Q: The target is a DUF1840 domain-containing protein from Burkholderiaceae: MIHQFQTKNAAPVIMLDDLTHRIFNAIGRPFENQGIFLPEQIPGYIERLQAAINAEQNSATSSSASDDDDQSAGLSPLGRRAYPFLELLRRAQESQEPVIWGT

The starting binder is this nanobody: EVQLVESGGGLVQPGGSLTLSCAASGFTSGVLFEAWYRQAPGKKRELVAGIYSADMIYYMDSVKGRFTISRDNAKNSVYLQMNSLRAEDTAVYYCATYYGSGGQLQAVWGQGTLVTVSS

Where does it sit?

A: It covers target strand residues including Ile36 and Ile100, and loops around Lys8 and Pro98. Numbering is sequential along each chain, not by an antibody scheme. The structures and all effects on binding are a prediction model's presumably sensible estimates, not measurements.

Q: What does Y52F/S53N/Q104L do?

A: In CDR2, Tyr52 lies against target Gln34, Gly35 and Ile100 and hydrogen-bonds to the Trp101 backbone, while Ser53 bonds to Gln34. In CDR3, Gln104 touches target Ala10. The candidate is predicted to strengthen binding and becomes the template for further mutations. Phe52 trades its bond for contact with target Thr103, Asn53 still bonds to Gln34, and Leu104 only grazes the surface. Nonpolar packing may help, but no mutation is isolated.

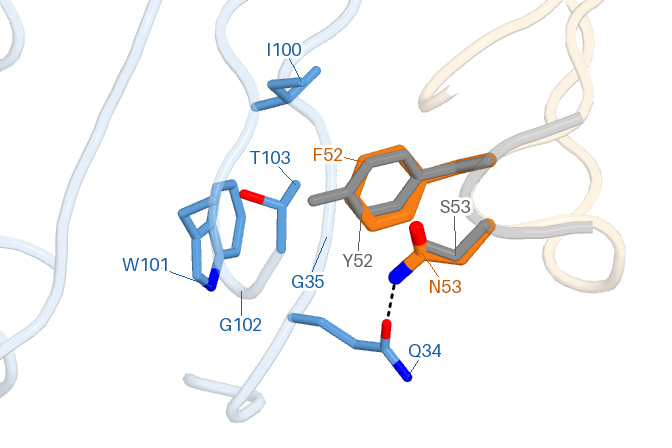
Y52F and S53N near target Gln34, Ile100 and Thr103, with old side chains gray, new ones orange and target residues blue. These views use one predicted model apiece and draw its polar contacts as dashes; the description keeps to bonds found in a majority of the models.

Q: And F52Y/M56R/Y58F?

A: Phe52 holds its patch, Met56 touches target Gln34, and Tyr58 rests on Ile36 and Leu38. Predicted affinity is far lower, so the template stays. Tyr52 regains its bond but loses Thr103, Arg56 forms a salt bridge with target Glu32, and Phe58 packs as before. Binder Leu105 also loses target Lys8. The polar gains apparently cannot offset the lost packing.

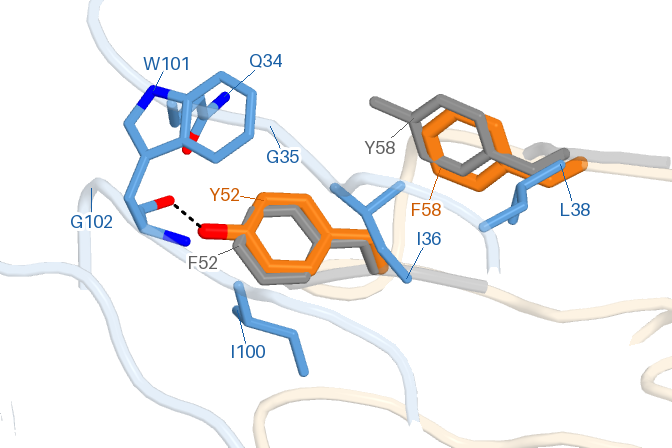
F52Y and Y58F beside target Gln34, Ile36, Leu38 and Trp101.

Q: What about L104Y?

A: Leu104 skims target Gln6, Ala10 and Ala11. Predicted binding is about unchanged, and leucine stays. Tyrosine settles against Asn9, Ala10 and Ala11, so extra contact here seems worth little.

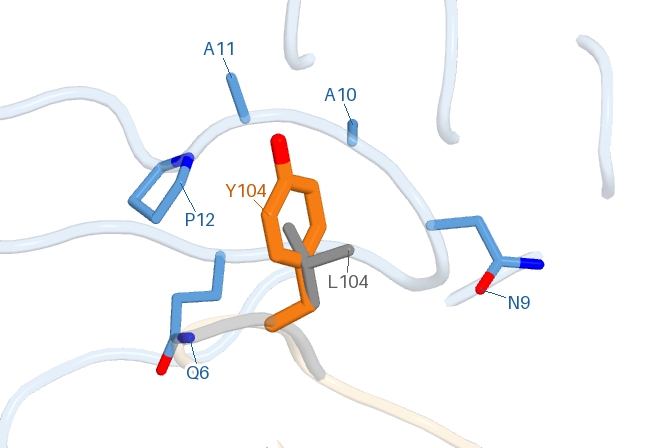
L104Y beside target Asn9, Ala10 and Ala11.

Q: How does L105D fare?

A: Leu105 in CDR3 nestles among target Gln6, Thr7, Lys8 and Ile100, with a backbone-to-backbone hydrogen bond to Asn9. The predicted loss is large, and the candidate is dropped. Its placement is too uncertain to give contacts. A short, charged side chain probably cannot replace leucine against nonpolar Ile100.

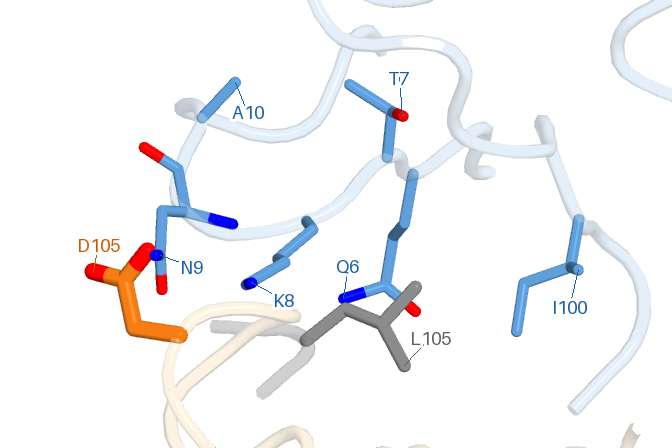
L105D laid onto the earlier pose, near target Lys8, Asn9 and Ile100.

Q: What happens with G30R/L32I/G100F?

A: Neither glycine makes steady contact, and Leu32 in CDR1 touches target Ile100 and Thr103. This comes out ahead in the prediction and becomes the template. Arg30 bonds to the Thr103 backbone, Ile32 keeps only Thr103, and binder Phe100 covers target Gln6 and Thr103. Reaching unused surface plausibly helps, though the credit cannot be divided.

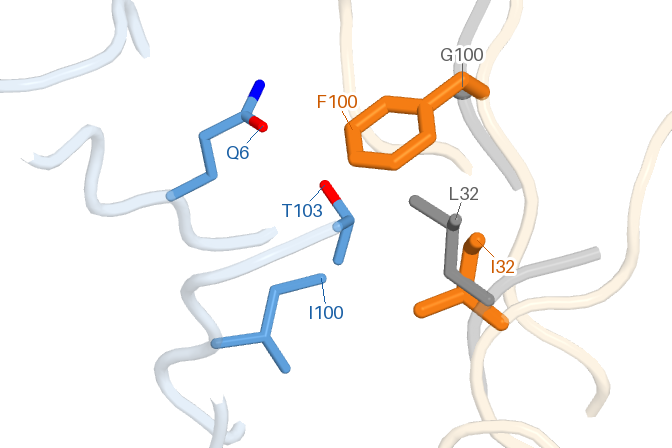
L32I and G100F near target Gln6, Ile100 and Thr103.

Q: And V31I/F52M/Y58Q?

A: Val31 has no stable contact. Phe52 spans target Gln34 through Ile36, Ile100 and Thr103, and Tyr58 meets Ile36 and Leu38. Predicted affinity is higher, and all three mutations carry forward. Ile31 remains unengaged, Met52 touches Ile36 and Thr103, and Gln58 keeps tyrosine's partners. Framework Tyr37 gains a hydrogen bond to target Glu97. Replacing rings with flexible chains may let the binder seat better.

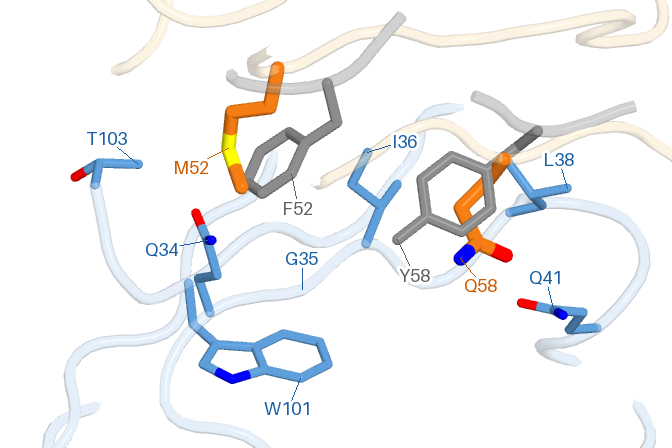
F52M and Y58Q beside target Ile36, Leu38 and Thr103.

Q: What does F33L do?

A: Phe33 in CDR1 sits on target Ile36 and Pro98. The mutation is predicted to improve binding and joins the template. Leucine keeps both partners, and binder Met52 now reaches target Ile100. The smaller side chain perhaps fits this hydrophobic patch more closely.

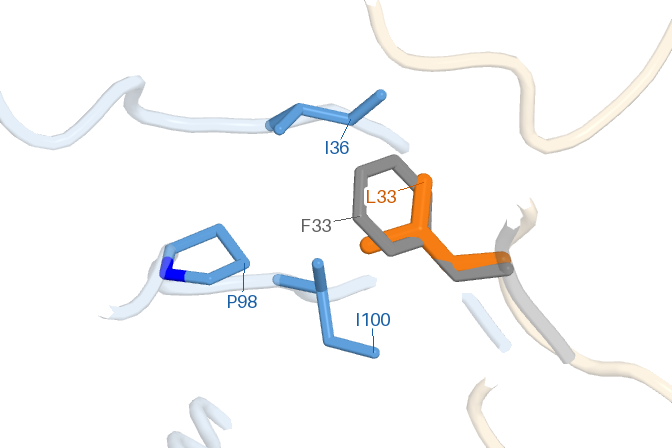
F33L among target Ile36, Pro98 and Ile100.

Q: How about M52S/Q58Y/F100H?

A: Met52 contacts target Ile36, Ile100 and Thr103; Gln58 contacts Ile36 and Leu38; Phe100 contacts Gln6 and Thr103. The candidate comes out behind in the prediction and is set aside. Ser52 merely brushes Gln34, Tyr58 loses Leu38, and His100 bonds to Gln6 but loses Thr103. Reduced nonpolar coverage is the likely cost.

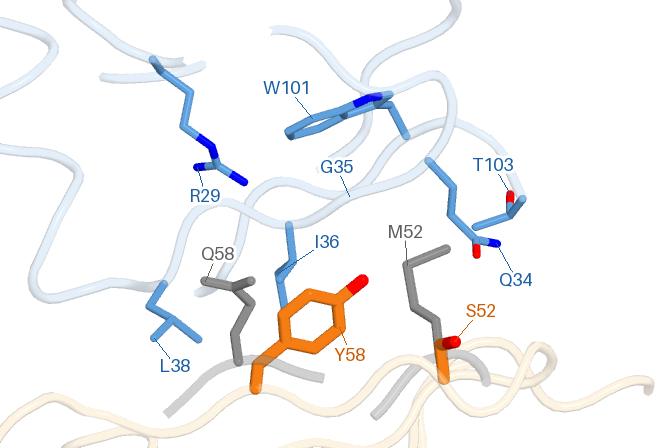
M52S and Q58Y near target Gln34, Ile36 and Leu38.

Q: And G50I/M52R/L104I?

A: Gly50 lightly touches target Ile36, Met52 fills its hydrophobic patch, and Leu104 grazes Ala10 and Ala11. This is predicted to weaken binding, so the template stands. Ile50 meets target Ile36 and Pro98, and Ile104 meets Asn9. Arg52 exchanges its packing for bonds to the Trp101 and Gly102 backbone. Charge may suit this spot poorly, though Ile50 could also crowd binder Leu33, which loses Pro98.

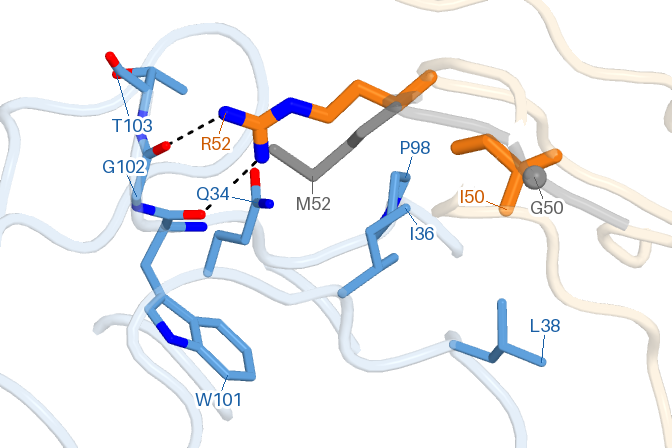
M52R and G50I near target Ile36, Pro98, Trp101 and Gly102.

Q: What about M52D/D55N/Q58V?

A: Met52 and Gln58 both lean on target Ile36, while Asp55 just reaches Gln34. Predicted affinity is much lower, and nothing is kept. The binder adopts another pose, with Asp52 paired to target Arg29, Val58 against Gln41 and Asn55 unengaged. Losing the hydrophobic side chain at 52 may again contribute.

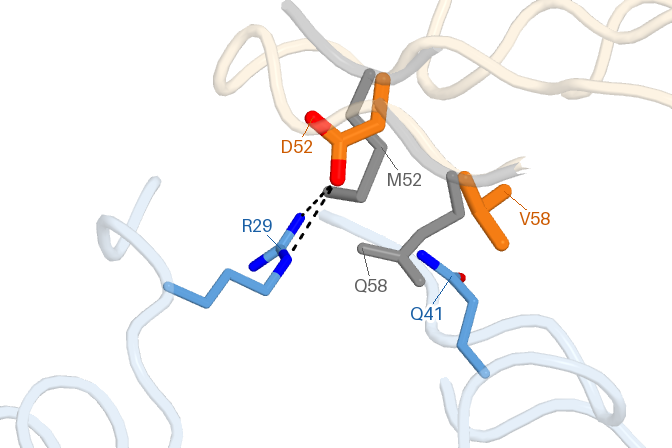
M52D and Q58V near target Arg29 and Gln41, with the old binder laid onto the new pose.

Q: How does R30N/I32T/N53I fare?

A: Arg30 and Ile32 engage target Thr103, and Asn53 bonds to Gln34. The result is a predicted loss, leaving the template unchanged. Thr32 retains Thr103, but Asn30 and Ile53 make no lasting contact, and binder Met52 loses target Ile100. The missing hydrogen bonds or looser packing could be responsible.

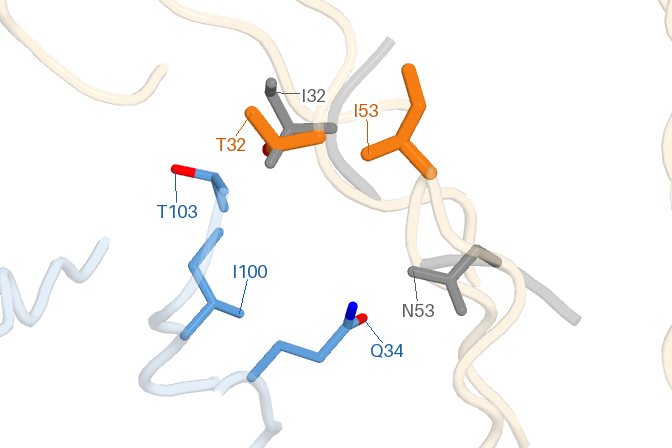
I32T and N53I near target Gln34, Ile100 and Thr103.

Q: And Q58F?

A: Gln58 rests on target Ile36 and Leu38. The prediction is about level, so glutamine stays. Phenylalanine keeps both partners, although some contacts elsewhere lapse, including binder Tyr37's bond to Glu97. A ring seems to offer no net advantage.

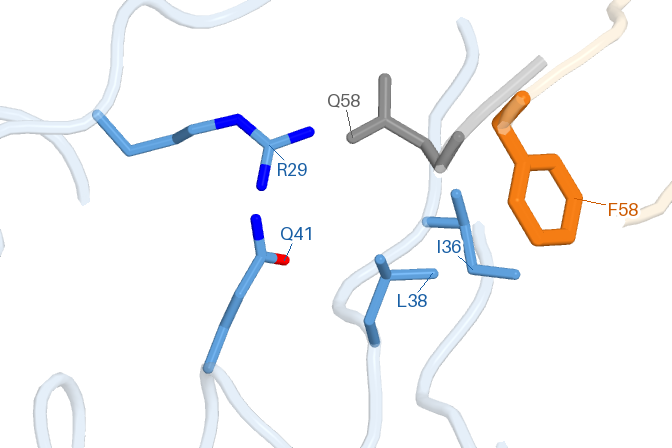
Q58F beside target Ile36 and Leu38.

Q: What does R30D do?

A: Arg30 bonds to the backbone of target Thr103. Predicted affinity hardly moves, and arginine is retained. Asp30 has no steady partner, which suggests the bond is dispensable and that the other mutations mattered more in the earlier candidates changing position 30.

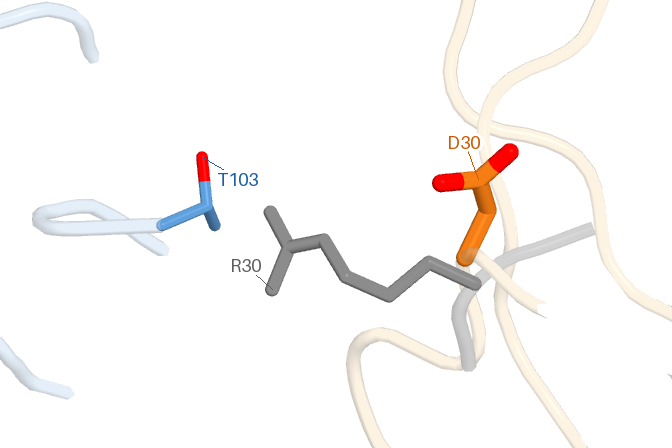
R30D near target Thr103.

Q: What about N53S/M56R/Q58Y?

A: Asn53 bonds to target Gln34, Met56 lies along Gln34 through Ile36, and Gln58 touches Ile36 and Leu38. The prediction is roughly a tie, and the template remains. Ser53 only brushes Gln34, Arg56 pairs with target Glu32, and Tyr58 adds Gly35. Since Arg56 is tolerated here and Phe58 on its own, suspicion for the F52Y/M56R/Y58F loss falls on Tyr52, although the templates differ.

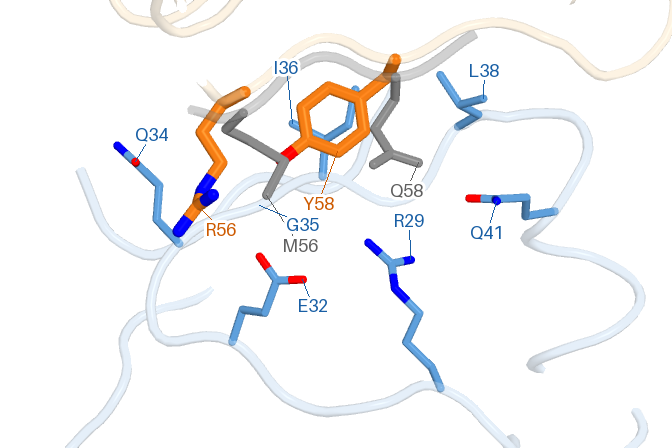
Q58Y and M56R near target Glu32, Gln34, Ile36 and Leu38.

Q: And I51F/L104E/Q106M?

A: Ile51 grazes target Ile36, Leu104 skims Ala10 and Ala11, and Gln106 hydrogen-bonds to Asn9. This is predicted to impair binding severely and is discarded. The pose changes, and none of the new residues holds a contact. The lost bond, the added charge or bulk at the usually inward-facing position 51 might be responsible; the contacts cannot distinguish them.

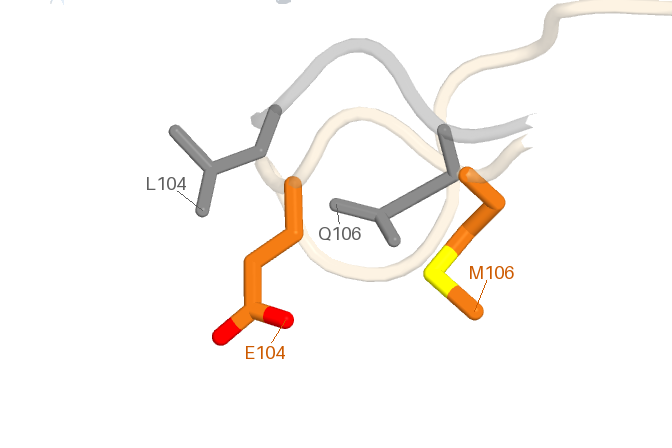
Q106M and L104E, with the old binder laid onto the new pose.

Q: How does D55E fare?

A: Asp55 makes glancing contact with target Gln34. Predicted binding is essentially the same, so aspartate stays. Glutamate remains just as peripheral, which probably explains the indifference.

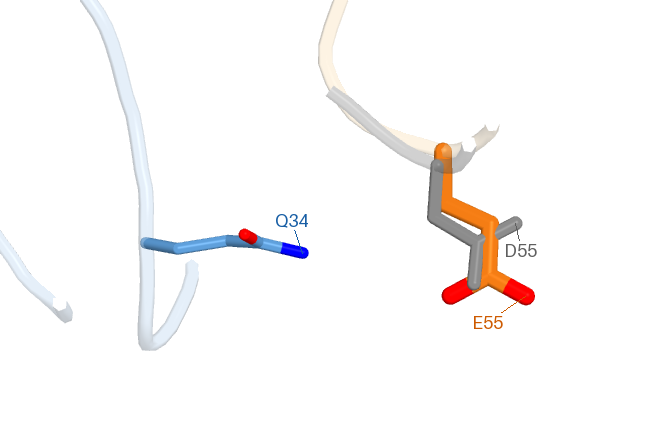
D55E beside target Gln34.

Q: Which design is best overall?

A: The template reached with F33L, whose predicted binding is far stronger than the starting design's. It carries G30R/V31I/L32I/F33L/Y52M/S53N/Y58Q/G100F/Q104L: EVQLVESGGGLVQPGGSLTLSCAASGFTSRIILEAWYRQAPGKKRELVAGIMNADMIQYMDSVKGRFTISRDNAKNSVYLQMNSLRAEDTAVYYCATYYFSGGLLQAVWGQGTLVTVSS

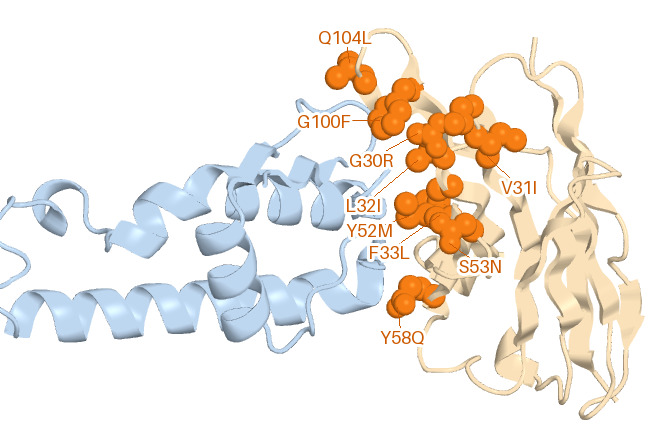
The final complex, with the target pale blue, the binder pale orange and side chains differing from the start as orange spheres.

Q: What does this target want from a binder?

A: The predictions favor well-fitting nonpolar side chains over target Ile36, Pro98, Ile100 and Thr103. Leucine at binder position 33 is the only gain isolated by a single mutation; Met52, Ile32 and Phe100 have support from combined changes. In CDR3, the favored design keeps hydrophobic Leu105 against the target's Thr7 to Asn9 loop, with Gln106 bonding alongside. Binder Tyr37, Arg45 and Tyr98 make polar contacts with target Glu97, though none is varied.

Binder positions 30, 55, 58 and 104 tolerate at least some substitution, and the salt bridge to target Glu32 brings no evident benefit. The predictions argue against aspartate at 105 and, less directly, against polar or charged residues at 52, even when they add hydrogen bonds.